Scientist: What kind of surface does this minibinder have to cover?

Colleague: A patch of strands and adjoining loops that mixes hydrophobic and charged side chains. The target is an alpha-galactosidase CBM13 domain-containing protein from Actinomycetes, possibly just one domain of it. All the complexes are models, so every binding outcome is a prediction, not a measurement.

Scientist: The target sequence is: MRNIGGSEQAAMVFPDVVVPDGGEHTLYLDYTVNGTRSFQVSVNGGPAAKVTVTDTGNTTPRTTSLPVTLKPGANTIRISNDTESAPDLDRISVS

The starting binder, 63 residues long, is: MNFRITEDLRRRIWILEVDGLEVEGPLEDDLSIIEKDFAEKFKGKFPEEDAAKLVEAFRRSRQ

Modelled complex:
Amino acid sequence: MRNIGGSEQAAMVFPDVVVPDGGEHTLYLDYTVNGTRSFQVSVNGGPAAKVTVTDTGNTTPRTTSLPVTLKPGANTIRISNDTESAPDLDRISVS
Amino acid sequence: MNFRITEDLRRRIWILEVDGLEVEGPLEDDLSIIEKDFAEKFKGKFPEEDAAKLVEAFRRSRQ
Repeated sequence: MRNIGGSEQAAMVFPDVVVPDGGEHTLYLDYTVNGTRSFQVSVNGGPAAKVTVTDTGNTTPRTTSLPVTLKPGANTIRISNDTESAPDLDRISVS
Repeated sequence: MNFRITEDLRRRIWILEVDGLEVEGPLEDDLSIIEKDFAEKFKGKFPEEDAAKLVEAFRRSRQ
């Protein structure tokens, strides 16, 4: 997904991330990037965590991960960047 | 239980993997349709205990 970042309207929201148990999970982000960019990740309206990644060219898919605390059932995960363009996001996964 | 849920923006699908078994469906389904789709796609494809946990978690999220 291109064009995440730079404004509030340029966020990507995943509103139905369903998990069977609450607690700590791992969120995986599959992306491409040229240079150094970051994702801001917010769960259920909580504080954003910043994930910074670096690569050359935007042709090789990469994966990064971070811990998130989720509730049982549906969770809302917001991927954004308030100040600049985020990396190109291909998909998210939770385990 | 080994569990992964994926939301794929390029294919516009979700993918649920449990212990090496995989089911998928469209991202833009209505929440009520998603609950029924999860239940039907779990049935006979996952251990029943794991499927029941996902269905119950899904029901809680709608309250």

What do binder mutations E7D, D8N and R60K do?

Colleague: They are predicted to impair binding. They shorten one acid and neutralize another in the first strand, and swap bases in the second helix. Neither the start nor this mutant docks reliably, so contacts offer no explanation.

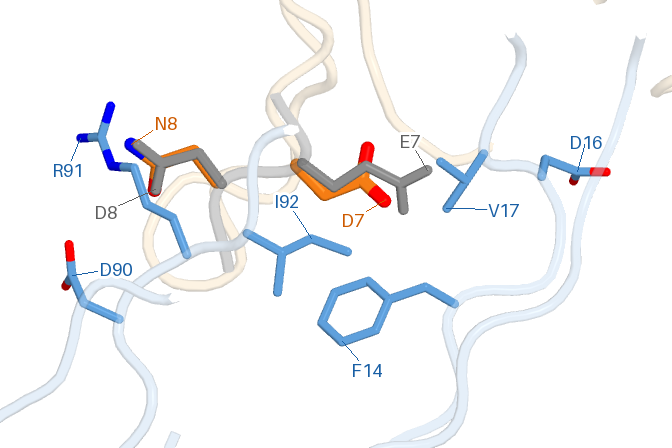
E7D and D8N near target Phe14, Arg91 and Ile92, with old side chains gray, new ones orange and target residues blue. Dashes in these pictures mark polar contacts in a single prediction; the text goes by what most predictions agree on, which may be fewer bonds.

Scientist: Back on the starting design, what about D8E, L9E and F58G?

Colleague: Predicted affinity decreases, with no dependable pose. Beyond lengthening an acid, the mutations remove hydrophobic side chains from a loop and the second helix, which might cost packing.

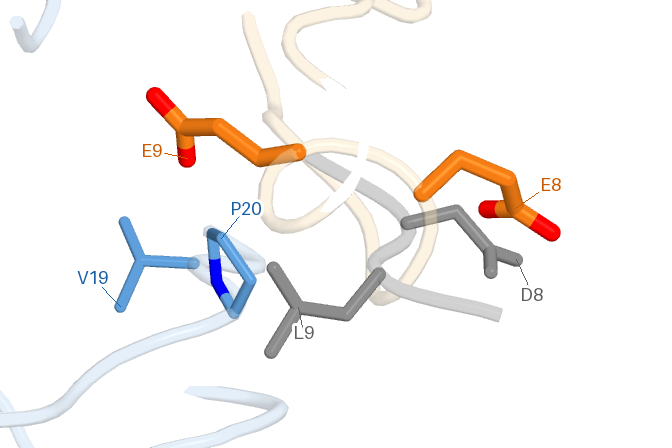
L9E and D8E with target Val19 and Pro20, the old binder laid onto the new pose.

Scientist: And R4A with D8V?

Colleague: That is a poorer predicted binder than the start. Two charged first-strand residues become nonpolar, but the placement is too uncertain to identify a lost contact.

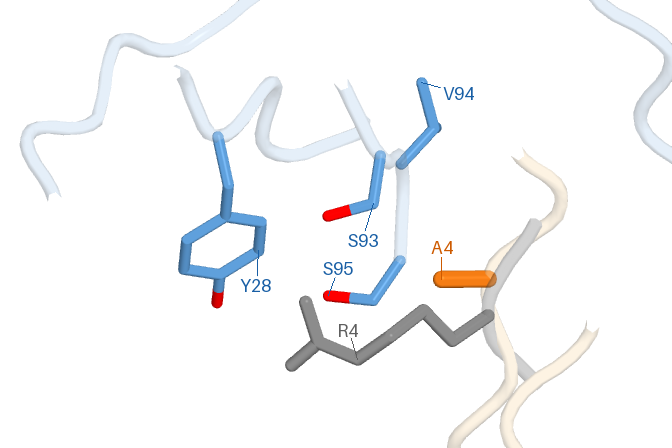
R4A beside target Tyr28, Ser93 and Ser95.

Scientist: What happens with F3E and T6Y in the same strand?

Colleague: Predicted affinity is lower. An aromatic ring gives way to an acid, and a small threonine to a bulky tyrosine. Without a settled pose, the cause stays open.

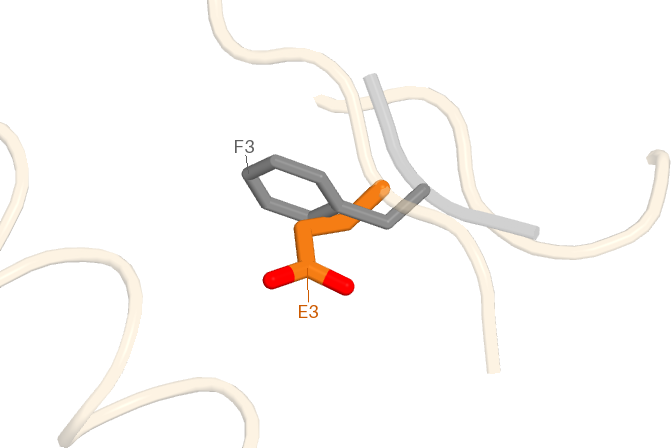
F3E, with the old binder laid onto the new pose and no target residue close enough to draw.

Scientist: How about R4L and K53P?

Colleague: The pair is predicted to impair binding. There are no trustworthy contacts to compare, though proline lacks a backbone hydrogen-bond donor and may disturb the second helix.

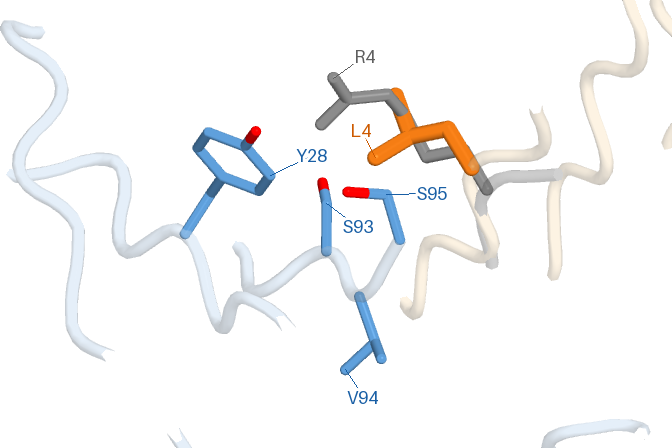
R4L near target Tyr28, Ser93 and Ser95.

Scientist: What of F3H, E7A and K53R?

Colleague: Predicted affinity is about the same, so the start remains the best design so far. A more polar ring and a trimmed side chain in the first strand, plus another base in the helix, leave the docking unresolved.

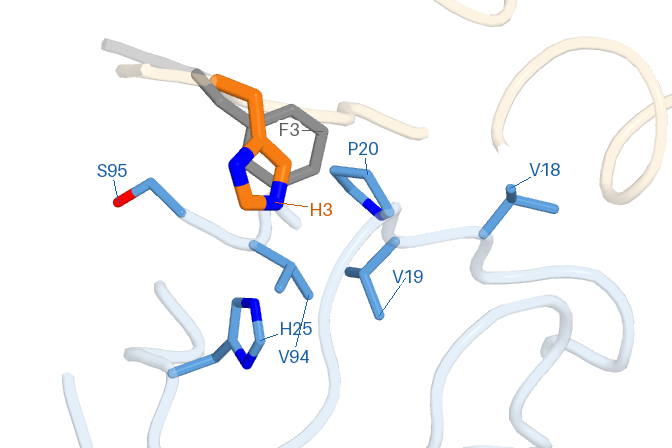
F3H near target Val19, Pro20 and His25.

Scientist: And F3W with T6S?

Colleague: Predicted binding hardly changes, and neither mutation is kept. A defined pose does emerge, however. Binder Trp3 lies against target Val19, Pro20, His25, Val94 and Ser95, while binder Ser6 touches target Arg91 and hydrogen-bonds to Ser93. Plausible contacts alone need not mean higher predicted affinity.

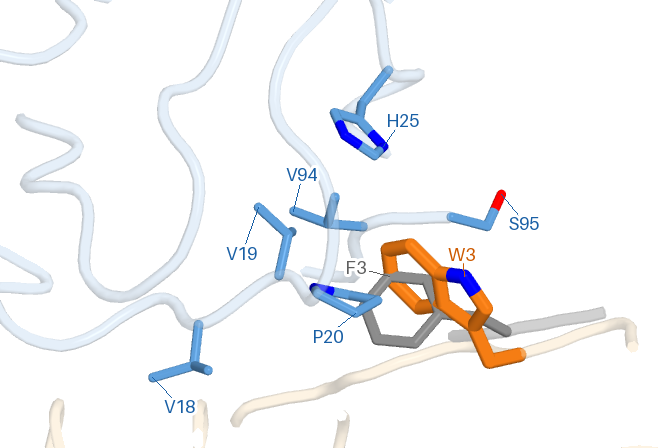
F3W with target Val19, Pro20, His25 and Val94.

Scientist: What do A57E and S61A do in the second helix?

Colleague: They leave predicted affinity level with the start. One adds a charge and the other removes a hydroxyl, and the binder still has no clear position on the target.

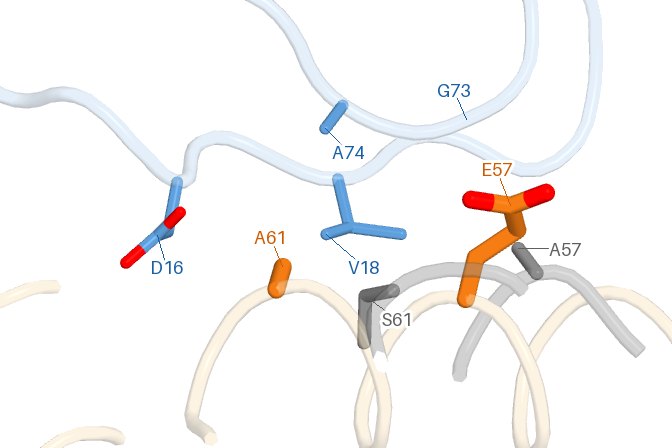
A57E and S61A with target Asp16, Val18 and Ala74, the old binder laid onto the new pose.

Scientist: How does the start respond to F3V, L54F and R60H?

Colleague: It becomes a poorer predicted binder. The first strand loses a ring and the second helix gains rings, but no reliable interface shows which change matters.

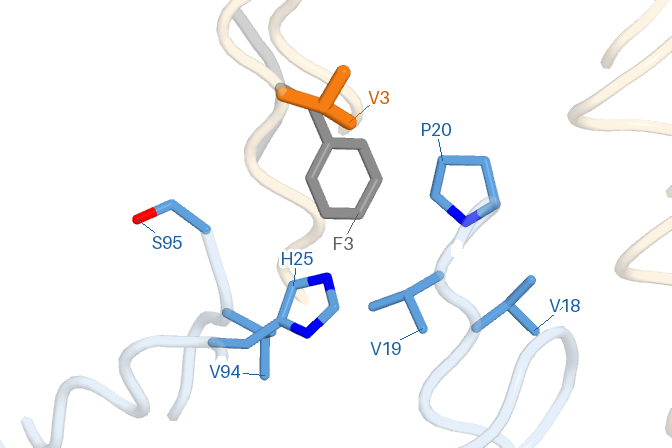
F3V near target Val18, Val19 and Pro20.

Scientist: Suppose F3W is paired with S61M?

Colleague: Predicted affinity holds steady. This time the docking is uncertain, so binder Trp3 does not guarantee the pose seen alongside T6S.

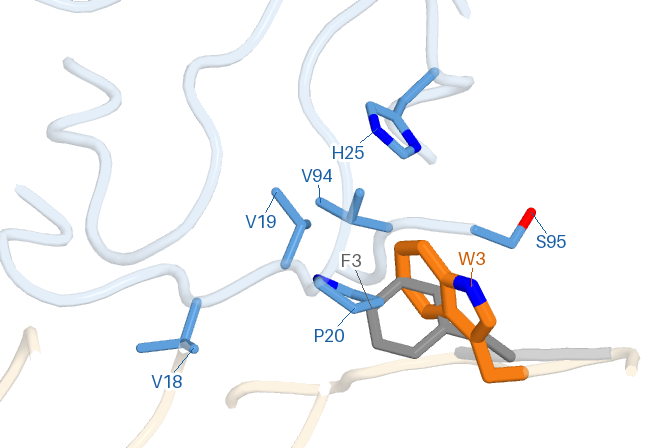
F3W beside target Pro20, His25 and Ser95.

Scientist: What about R4F, L54K and F58Y?

Colleague: Predicted affinity decreases relative to the start. A charged lysine replacing leucine could upset the second helix's packing, but that is conjecture without a dependable pose.

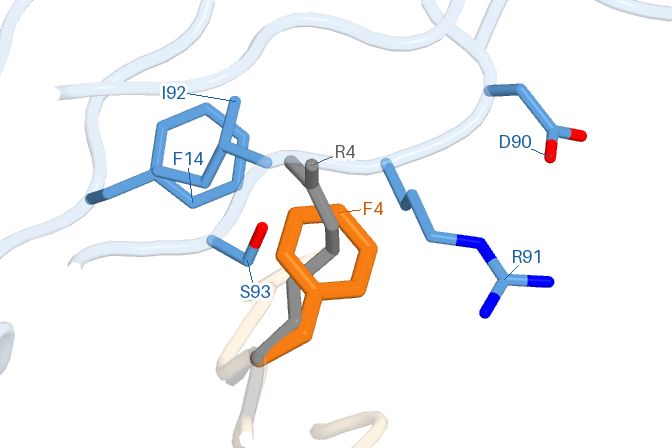
R4F with target Phe14, Arg91 and Ile92, the old binder laid onto the new pose.

Scientist: And R4K, R10K and A57G?

Colleague: The mutant is a comparable predicted binder, so the start stays. The lysines preserve positive charge in the first strand and following loop, and glycine removes a helix methyl group. The placement remains undefined.

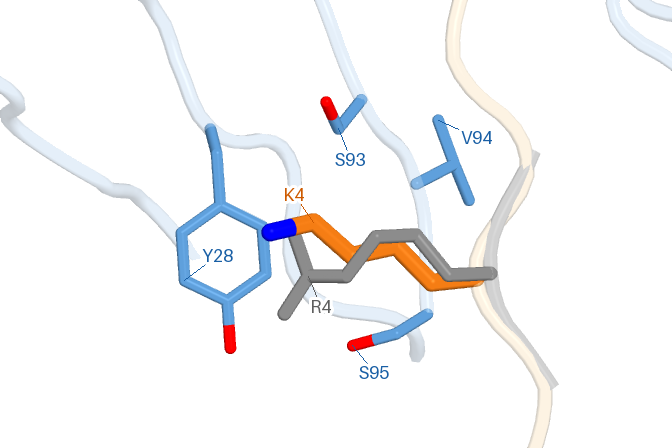
R4K beside target Tyr28, Ser93 and Val94.

Scientist: What comes of F3V, L9N and S61T?

Colleague: Predicted affinity is lower, again without interpretable contacts. As with L9E, the binder's loop leucine turns polar. That hints at a hydrophobic preference, though both mutants carry other changes.

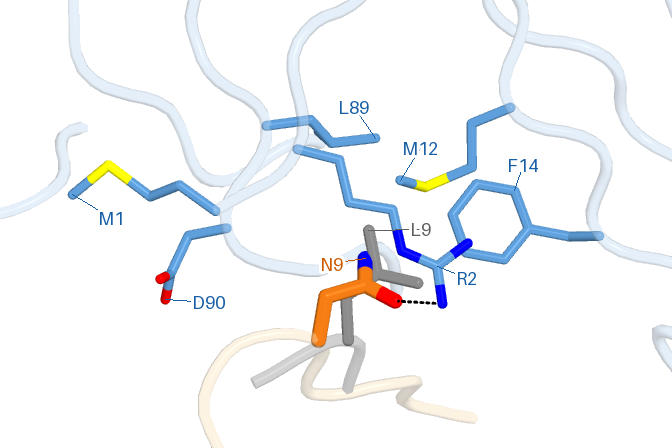
L9N near target Met12, Phe14 and Leu89.

Scientist: How about E7F, S32G and Q63R?

Colleague: Predicted affinity increases greatly, making this the best design so far. The binder now has a defined pose. Its Phe7, in the first strand, rests against target Phe14, Asp16, Val17 and Ile92, and forms a backbone hydrogen bond with Ile92, as paired strands do. In the binder's loops, Gly32 only grazes target Pro15 and Asp16, and Arg63 makes no lasting contact.

A phenyl ring plausibly suits this largely hydrophobic spot better than glutamate, which would also face the charge of target Asp16. The earlier mutant containing E7A removes the acid without a gain, suggesting that filling the space matters too. Still, no mutant isolates E7F.

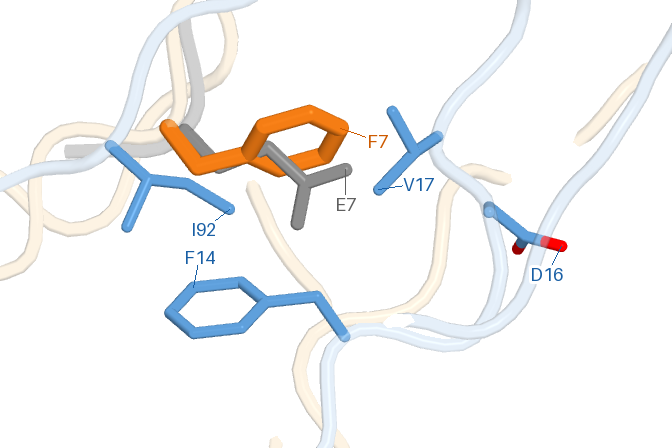
E7F with target Phe14, Asp16, Val17 and Ile92.

Scientist: With those three carried forward, what do I5V, L9F and K53Q do?

Colleague: They are predicted to impair binding severely, and are dropped. Binder Val5 keeps the backbone hydrogen bond to target Val94. Binder Phe9 retains leucine's contacts with target Met12, Phe14, Leu89 and Asp90, including the backbone bond to Asp90, and also reaches Met1 and Arg91. Binder Asp8 gains contact with that arginine too.

However, binder Lys53 lies against target Pro20 and forms a salt bridge with Asp21, and neutral Gln53 does neither. Binder Leu31 also loses target Met12, while binder Phe38 and Leu54 lose Val18. The missing charge pair may be costly, or the larger ring may shift the binder. This mutant cannot separate those possibilities.

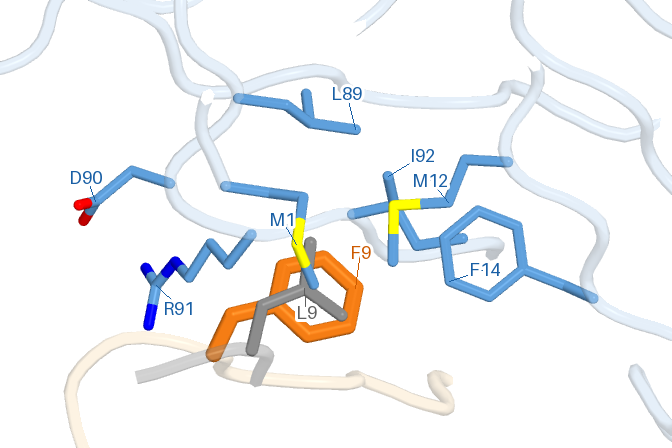
L9F with target Met12, Phe14, Leu89 and Asp90.

Scientist: What if the best design so far takes F3Q and I34S?

Colleague: They are predicted to improve binding, and both are kept. Binder Phe3 leans on target Val19 and Pro20, whereas Gln3 keeps the Pro20 contact and hydrogen-bonds to the backbone of target Val18. Its amide may satisfy a polar group that a phenyl ring cannot. The gain comes even though binder Leu54 loses target Val18 and Val19. Binder loop position 34 has no stable contact before or after, but could contribute indirectly.

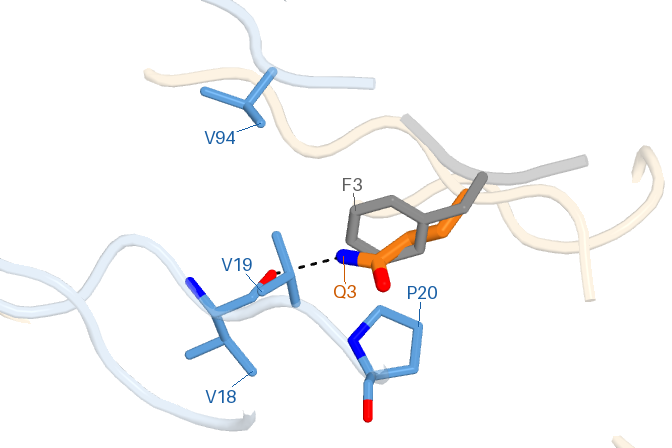
F3Q beside target Val18, Val19 and Pro20.

Scientist: And adding E24S and F42A to that?

Colleague: Predicted affinity is higher, so these join the best design so far. Contacts don't explain it: neither position, in the binder's third strand and first helix respectively, steadily touches the target before or after. An effect on the binder's own fold is possible.

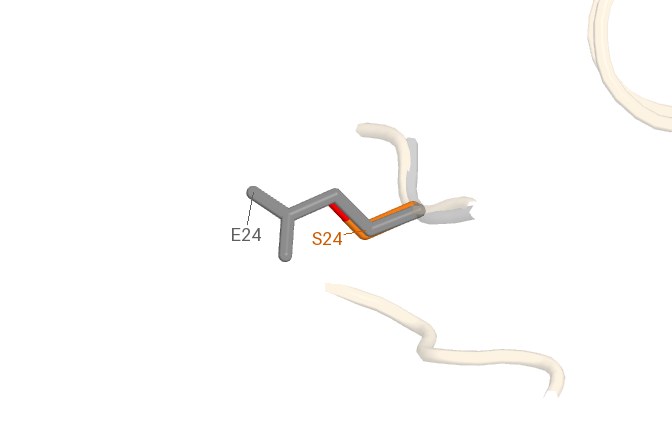
E24S, with no target residue close enough to draw.

Scientist: What about G32S, P47S and D50N?

Colleague: Predicted binding is essentially unchanged, and they are not kept. Restored binder Ser32 brushes target Pro15 and Asp16 just as glycine does, and binder positions 47 and 50 have no persistent contact either way. This suggests that S32G contributes little to the earlier gain.

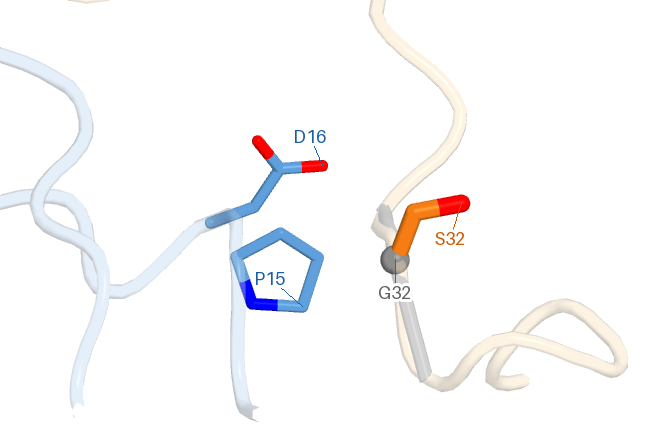
G32S near target Pro15 and Asp16.

Scientist: And I33V with F58Y?

Colleague: Predicted affinity stays about the same, so neither is retained. In the binder's loop, Val33 touches target Asp16 and hydrogen-bonds to it through the backbone, as isoleucine does. In the second helix, Tyr58 keeps phenylalanine's contacts with target Asp16, Val18 and Ala74 and adds a hydrogen bond to Asp16. That bond may only repay the cost of stripping water from the polar groups.

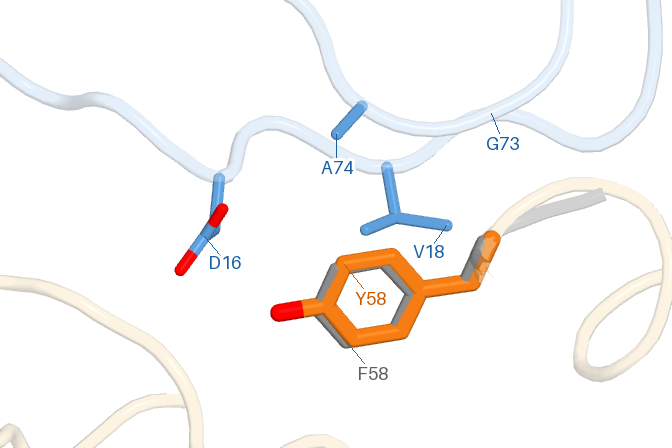
F58Y with target Asp16, Val18 and Ala74.

Scientist: Which design is best overall?

Colleague: The one carrying F3Q, E7F, E24S, S32G, I34S, F42A and Q63R. It is a far better predicted binder than the start, with a confidently modeled interface. Its sequence is: MNQRITFDLRRRIWILEVDGLEVSGPLEDDLGISEKDFAEKAKGKFPEEDAAKLVEAFRRSRR

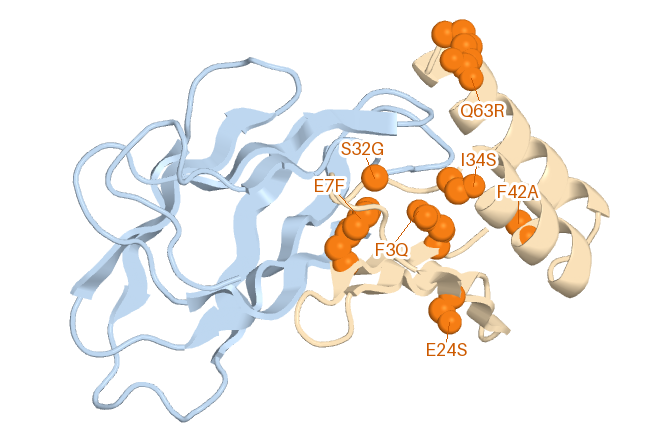
The whole final complex, with the target pale blue, the binder pale orange and side chains that differ from the start as orange spheres.

Scientist: So what does this target want from a binder?

Colleague: The predictions favor strand pairing, with the backbones of binder Ile5, Phe7 and Leu9 bonded to target Val94, Ile92 and Asp90. Alongside it they favor hydrophobic cover around target Phe14, supplied by an aromatic ring at binder position 7 and leucines at 9 and 31. At binder position 3, glutamine offers a hydrogen bond to the target's Val18 backbone. From the helices, binder Phe38 and Phe58 cover that valine, and tyrosine appears tolerated at 58.

Complementary charges complete the modeled interface: binder Asp8 meets target Arg91, and binder Arg10, Lys53 and Arg62 meet target Asp90, Asp21 and Asp16, respectively. The predictions argue against an acid at binder position 7, a polar or bulkier replacement for Leu9, and loss of the positive charge at 53. Because the mutations come in groups, each of these preferences remains an inference.